# Nanobody mutations against a *Streptomyces* DUF1905 domain-containing protein

The target is a DUF1905 domain-containing protein from *Streptomyces*.

Target sequence, numbered sequentially: MSIVTRLHIDNGELTVRLPWRWALAARRRTVRLPLRFVDEVRVEPNWWRAVRPRPDPGYRFRPGRWCVGEIKHTRGRDFIALRARGPALVVSTSGRQAPYTRLALSTADPEADAARIRQGAKT

Starting nanobody and first parent, also numbered sequentially: EVQLQESGGGLVQAGGSLRLSCAASGSVGSIFTAGWYRQAPGKQREVVAVIVFGGSTEYVDSVKGRFTISRDNAKNTVYLQMNSLKPEDTAVYYCNVIFANRDGTDEWGKGTLVTVSS

The two are predicted to dock like this:
Amino acid sequence: MSIVTRLHIDNGELTVRLPWRWALAARRRTVRLPLRFVDEVRVEPNWWRAVRPRPDPGYRFRPGRWCVGEIKHTRGRDFIALRARGPALVVSTSGRQAPYTRLALSTADPEADAARIRQGAKT
Amino acid sequence: EVQLQESGGGLVQAGGSLRLSCAASGSVGSIFTAGWYRQAPGKQREVVAVIVFGGSTEYVDSVKGRFTISRDNAKNTVYLQMNSLKPEDTAVYYCNVIFANRDGTDEWGKGTLVTVSS
């Protein structure tokens, strides 16, 4: 059974639900992002490239299995929830009030999820 | 400034072996990831093997069991041991390093050609 995040879009808001094990590691079950902040949505074929390289990372990880949490940087914070294999869905944001500068997520169908988010952000 | 120098490419018969090396000069700071990519004529560059942060390795399915990535931190060198080579492995092979710094800037080598004859 593949462990991934689940995405829901309702009332102009993206909700990311973490699987139980990742929610424990991140100390939260969901991450929310209003779609008005969405700038670009892409699928990164190499998941490690979706992780902002920092010398002192603030996320939790199990090598070869998963990494999940926040990456603080000078312009804000990224949220990652990755199964450490396969592609990553990457949602970039704009605007100073956005809760994250970027989300990097493992999902069951990243291309379909990217299309759903792009469509929802048009509204 | 960091420069990456690949070596070890060449012409080899199918079933043969090559060992690619990638030496970093002027190396500063911690390596976040180090890996090998390849680009065959008319195709996009693809990952072959990578050492990801935390030390685990990933390989594209077509090379699993045949290729082994490793590194020697004392020499700032990344290796790709390529065994049981097939004509489909023919490509320019590129070394890539992402450093764990504020910008996360990639560094790429110039590439080394591997040609596998049948």

Every structure and every binding effect described here is computed; none has been measured.

## CDR2 and CDR1 at the tryptophan pair

**Round 1.** If S56E is engineered into this binder, the prediction is that the target will find it a much looser partner. S56 sits in CDR2, where its small side chain only grazes the target's G64. E56 reaches further, resting against the target's P63 and hydrogen-bonding to the backbone of G64. Elsewhere, the binder's F53 gains contact with the target's C67, but Y37 loses its hydrogen bond to the target's R49 and E58 loses its bond to the target's W47. The likely reading is that the new contacts at this edge do not repay those two lost bonds. The parent is unchanged.

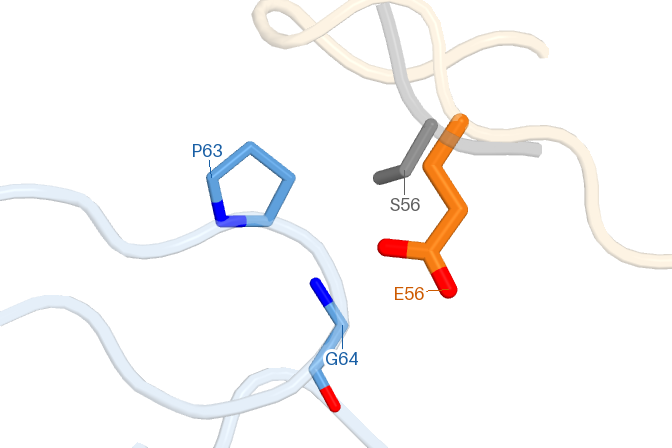
S56E in close-up, with the old side chain in gray, the new one in orange and the target's P63 and G64 in blue. The close-ups each come from a single predicted structure, whose polar contacts are dashed; the discussion ignores those that don't recur across predictions.

**Round 2.** Consider T33D, which is predicted to worsen binding by a large margin. T33 is a CDR1 residue that lies against the target's W48. With D33 the model no longer places the binder reliably, so there are no new contacts to read. A probable cause is charge: aspartate brings a negative group to a spot that faces a large, mostly nonpolar ring. The parent keeps T33.

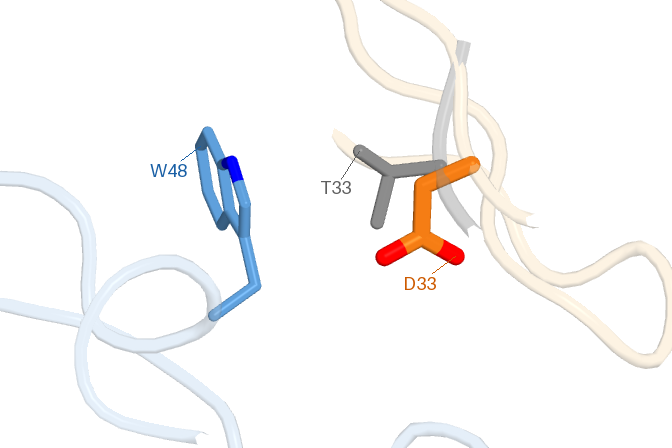
T33D in close-up, with the variant laid onto the earlier design's pose and the target's W48 in blue.

**Round 3.** Summary for F53L: a predicted setback, clear but not among the largest. F53, in CDR2, nestles among the target's W47, V51 and Y59. L53 keeps all three neighbors and adds the target's F61, so a contact list alone would not foretell the loss. One inference is that leucine, though nonpolar, lacks the aromatic ring that suits W47 and Y59. F53 stays in the parent.

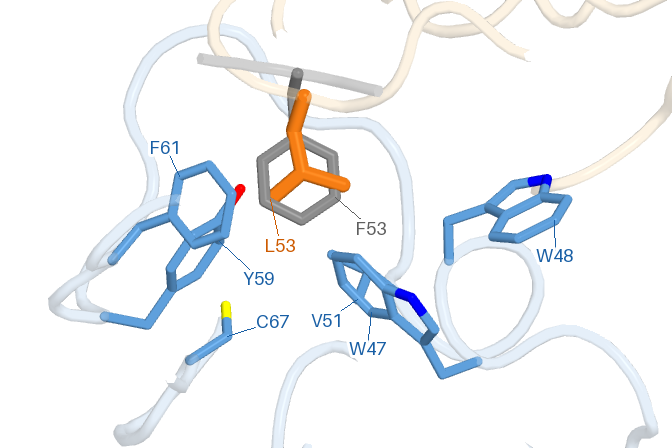
F53L in close-up, with the target's W47, W48, V51, Y59, F61 and C67 in blue.

**Round 4.** When you put F32H into the binder, predicted affinity for the target holds. F32, in CDR1, presses on the target's V51 and P53; H32 keeps P53 but gives up V51. Meanwhile the binder's V52 gains the target's F61, and F53 gains the target's W48 and C67. These gains may offset the smaller, more polar side chain at position 32. With no predicted advantage, the mutation is not carried forward.

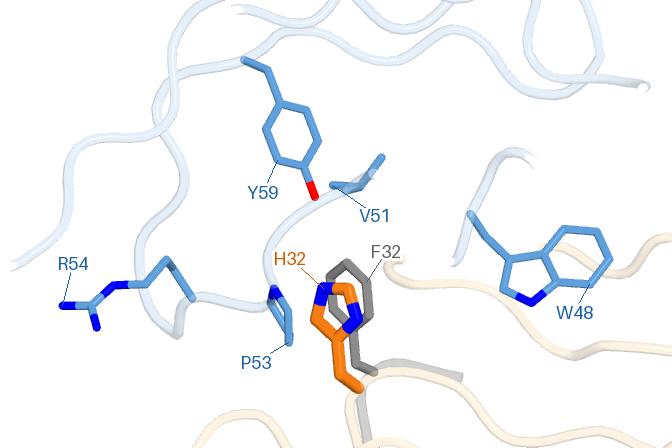
F32H in close-up, with the target's W48, V51, P53, R54 and Y59 in blue.

## Across the loops to W48 and R49

**Round 5.** The model suggests that T33W, G54P and D106N together leave affinity for the target far lower than before. In the parent, T33 lies against the target's W48, G54 in CDR2 comes only lightly near the target's F61 and P63, and D106 in CDR3 forms a salt bridge with the target's R49. The triple mutant has no reliably placed complex, so the fate of each contact is unknown. Asparagine carries no charge and cannot keep that salt bridge, which may contribute, but the bulky W33 and the rigid P54 arrive at the same time and the blame cannot be divided. None of the three is kept.

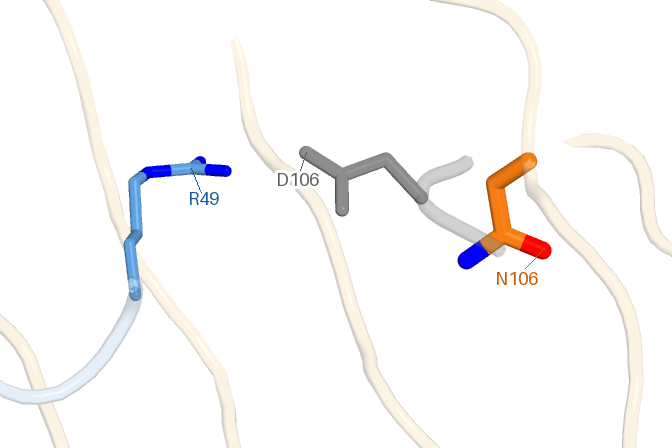
D106N in close-up, with the variant laid onto the earlier design's pose and the target's R49 in blue.

**Round 6.** F53M weakens predicted binding, again plainly rather than drastically. Like F53, M53 sits against the target's W47, V51 and Y59. Away from the mutation, the binder's E58 loses its hydrogen bond to the target's W47. As with leucine, the contacts at position 53 survive while the aromatic ring disappears, which supports the inference that the ring itself matters. The parent retains F53.

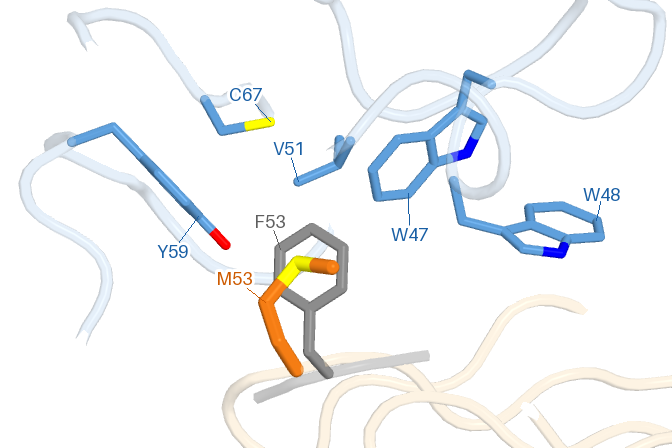
F53M in close-up, with the target's W47, W48, V51, Y59 and C67 in blue.

**Round 7.** If T33V is engineered into this binder, the target is predicted to find it a tighter partner. Both T33 and V33 lie against the target's W48, so the neighbor is the same and only the character of the side chain differs. Valine is close to threonine in size but has no hydroxyl, and that less polar surface probably suits the tryptophan better. The binder's I98 does lose its contact with the target's P53, a cost the prediction appears to absorb. V33 enters the parent.

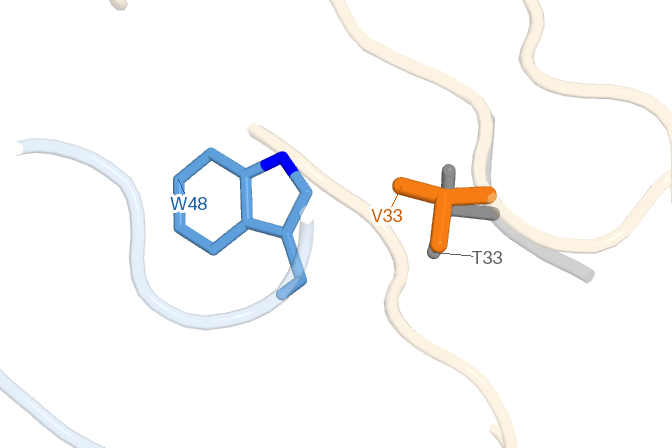
T33V in close-up, with the target's W48 in blue.

**Round 8.** Consider V52P, I98F and F99P made together, a set predicted to worsen binding severely. V52, in CDR2, rests on the target's W47 and W48. In CDR3, I98 leans on the target's R49, while F99 makes only slight contact with the target's P53. No trustworthy placement emerges for the triple mutant. Two rigid prolines and a larger aromatic residue may disturb the shapes of both loops, but nothing here separates their effects. The parent goes forward with V33 as its only change.

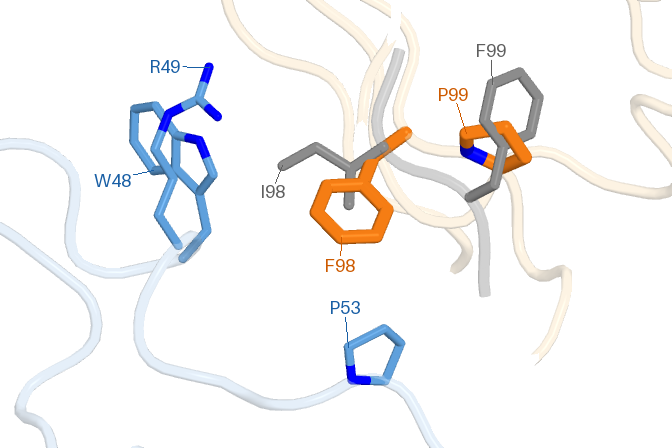
I98F and F99P in close-up, with the variant laid onto the earlier design's pose and the target's W48, R49 and P53 in blue.

**Round 9.** Summary for F32Y, E58R and D103Y: a large predicted setback. F32 touches the target's V51 and P53. E58, in CDR2, both hydrogen-bonds to and lies against the target's W47. D103, in CDR3, is only marginally near the target's P53 and R54. The model gives no dependable pose for the combination. E58R replaces a negative charge with a positive one close to the target's R49 and R52, a plausible source of trouble, though the other two mutations cannot be cleared. All three are dropped.

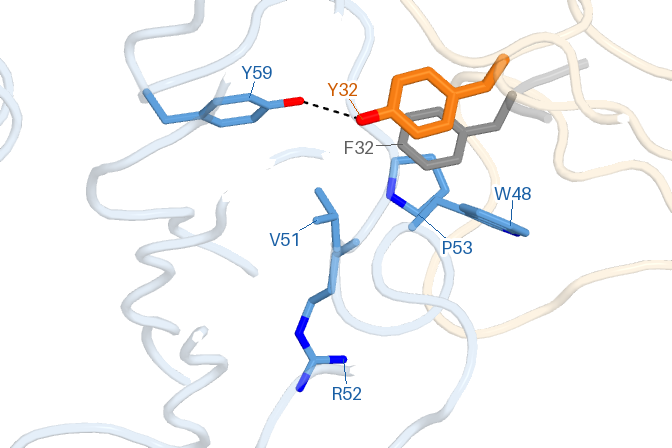
F32Y in close-up, with the target's W48, V51, R52, P53 and Y59 in blue.

## The CDR2 tip and the edge of CDR1

**Round 10.** When you put G55L, S56Q and D106E into the binder together, predicted affinity for the target rises. G55, in CDR2, has no lasting contact, while L55 covers the target's F61 and P63. S56 only skims F61, P63 and G64; Q56 settles against F61 and P63 and hydrogen-bonds to the backbone of G64 and A84. In CDR3, E106 preserves D106's salt bridge with the target's R49. The binder's F32 also gains the target's R52, and both F53 and E58 gain W48. Added nonpolar cover and uncharged hydrogen bonding at the CDR2 tip offer a reasonable explanation, but the three mutations are not tested apart. All three join V33 in the parent.

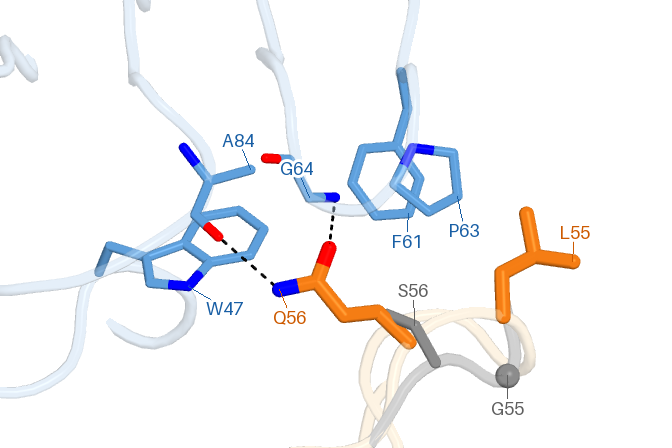
S56Q and G55L in close-up, with the target's W47, F61, P63, G64 and A84 in blue.

**Round 11.** The model suggests that Q56Y, A100V and G104L together leave affinity for the target far lower than before. Y56 touches the target's W47, P63 and G64 but loses Q56's hydrogen bonds to the backbone of G64 and A84. In CDR3, V100 makes firmer contact than A100 with the target's P53, R54 and P55, and L104 reaches the target's R52 where G104 hardly met P53. The binder's Y37 gains a hydrogen bond to W48, while F53 and E58 lose contact with W48 and L55 loses F61. The larger side chains may pull the CDR2 contacts out of place, though which one is responsible stays open. The parent keeps Q56, A100 and G104.

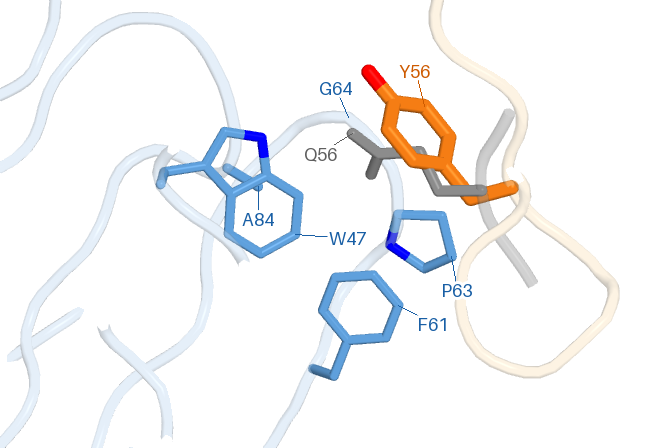
Q56Y in close-up, with the target's W47, F61, P63, G64 and A84 in blue.

**Round 12.** F32H, tried again on the present parent, improves predicted binding. F32 now lies against the target's V51, R52 and P53. H32 gives up R52, keeps V51 and P53, and adds a hydrogen bond to the backbone of V51. That bond was absent when the same mutation was tried in round 4, and it probably accounts for part of the difference. The gain comes even though E58 loses contact with W48 and the binder's N96 loses its hydrogen bond to the target's R49. H32 joins the parent.

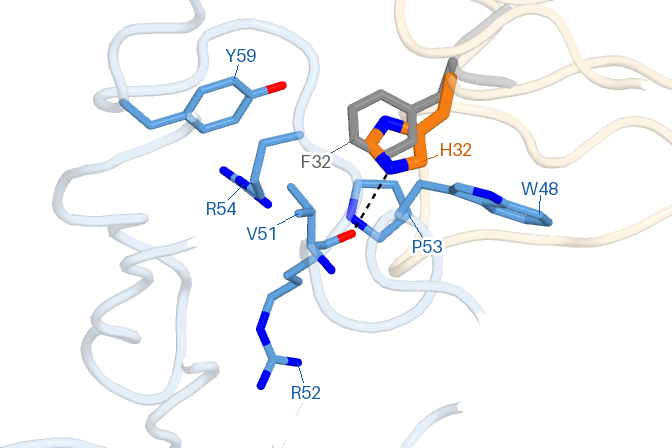
F32H in close-up on the later parent, with the target's W48, V51, R52, P53, R54 and Y59 in blue.

**Round 13.** If H32Y, L55M and N96G are engineered into this binder together, the target is predicted to find it a looser partner. Y32 moves the hydrogen bond from the backbone of V51 to that of W48, and touches W48, V51 and P53. M55 keeps L55's contacts with the target's F61 and P63. N96, in CDR3, has only a faint contact with R49, and G96 has none that lasts. The binder's V47 gains W48 and A100 gains P53, but F53 loses both W48 and V51. That loss around the central aromatic residue is the likeliest visible cause, with no way to assign it to one mutation. The parent stays as it was.

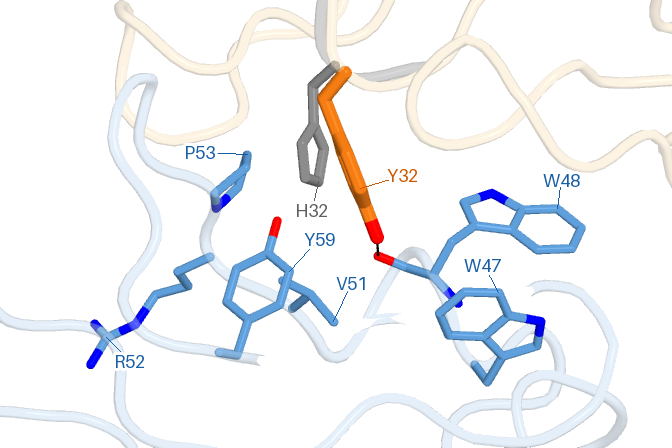
H32Y in close-up, with the target's W47, W48, V51, R52, P53 and Y59 in blue.

## The CDR3 rim and the CDR2 core

**Round 14.** Consider A100V, which is predicted to leave binding about where it was. A100 lightly brushes the target's P53, R54 and P55; V100 sits more firmly on R54 and P55. The extra nonpolar bulk probably adds little at this rim. The result also hints that A100V was not the main problem in round 11, although the parent has changed since then. A100 remains.

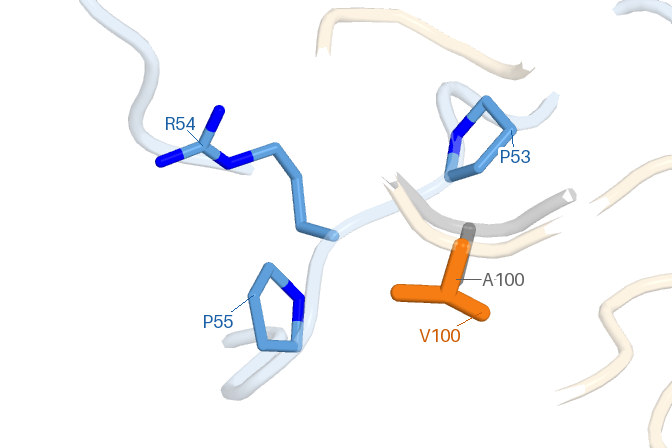
A100V in close-up, with the target's P53, R54 and P55 in blue.

**Round 15.** Summary for D103Y: a neutral change, as far as the prediction can tell. Neither D103 nor Y103 holds a lasting contact with the target. Swapping a charged side chain for a large aromatic one therefore seems to matter little here, presumably because the position lies outside the working interface. The parent keeps D103.

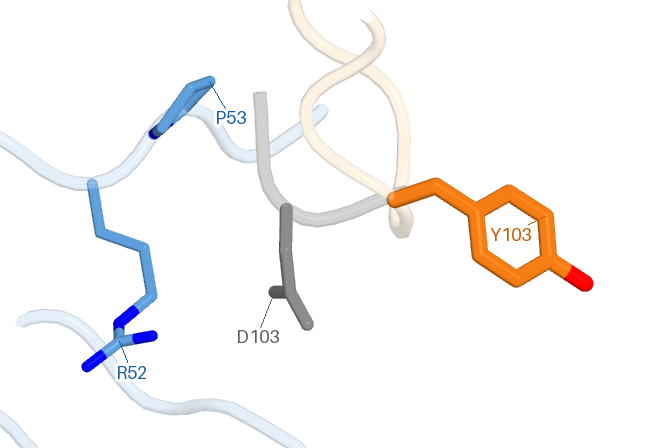
D103Y in close-up, with the target's R52 and P53 in blue.

**Round 16.** When you put V50L, F53Y and L55V into the binder together, predicted affinity for the target falls steeply. L50, in CDR2, still meets the target's W48, as V50 does. F53 touches the target's W47, W48, V51, Y59 and F61, whereas Y53 touches V51, P53, R54 and Y59 and hydrogen-bonds to the backbone of R52. V55 keeps F61 but loses P63. The whole binder shifts: Y37 trades its hydrogen bond with R49 for one with W48, V52 loses W48, and Q56 loses its bond to the backbone of G64. Tyrosine's added polarity and valine's shorter reach may both contribute, but their shares are unknown. None of the three is adopted.

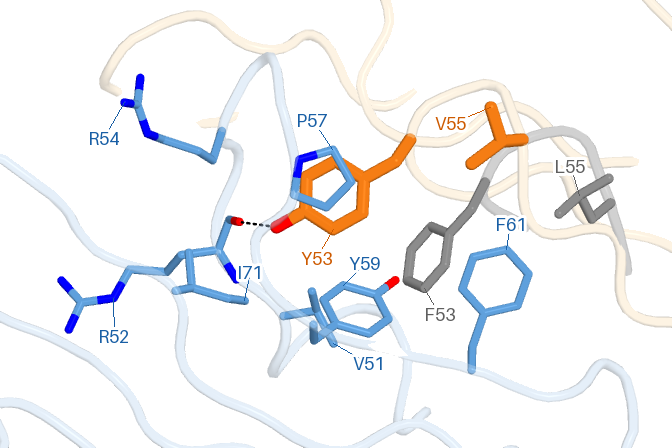
F53Y and L55V in close-up, with the target's V51, R52, R54, P57, Y59, F61 and I71 in blue.

## The final complex

The best design overall is the parent that emerges from round 12, carrying F32H, T33V, G55L, S56Q and D106E. It is predicted to bind far better than the starting nanobody, and its modelled interface is confidently placed.

Final nanobody sequence: EVQLQESGGGLVQAGGSLRLSCAASGSVGSIHVAGWYRQAPGKQREVVAVIVFGLQTEYVDSVKGRFTISRDNAKNTVYLQMNSLKPEDTAVYYCNVIFANRDGTEEWGKGTLVTVSS

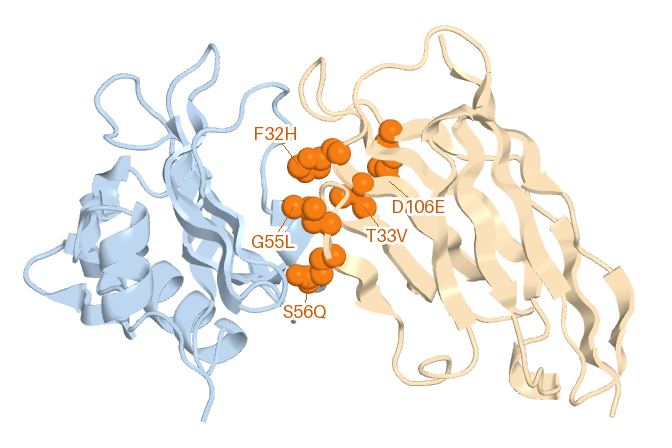
The whole final complex, with the target in pale blue, the binder in pale orange and the side chains that differ from the start as orange spheres.

## What this target wants from a binder

The predictions favor a nonpolar center with polar anchors around it. At the center, position 53 favors phenylalanine against the target's W47, V51 and Y59: leucine and methionine each weaken predicted binding alone, and tyrosine appears only in a failing combination. Position 33 favors a small nonpolar side chain against W48. Valine beats threonine, aspartate does badly, and tryptophan fails only in company.

At the CDR2 tip, leucine at 55 and glutamine at 56 appear to suit F61, P63 and the backbone of G64 and A84, though they were tested together with D106E. Glutamate at 56 fares poorly alone on the starting design, and tyrosine there belongs to a losing set.

For the target's R49, an acid at 106 is the consistent choice, since both aspartate and glutamate form the salt bridge; the uncharged asparagine was tried only alongside other mutations. E58 is worth keeping for its hydrogen bonding to the tryptophans, with the same caution about its one replacement. Histidine at 32 depends on its surroundings, neutral on the first parent and helpful on the later one.

Positions 100 and 103 offer little when changed alone. What the predictions disfavor most clearly is charge facing W48, loss of the aromatic ring at 53, and new edge contacts bought at the expense of established hydrogen bonds.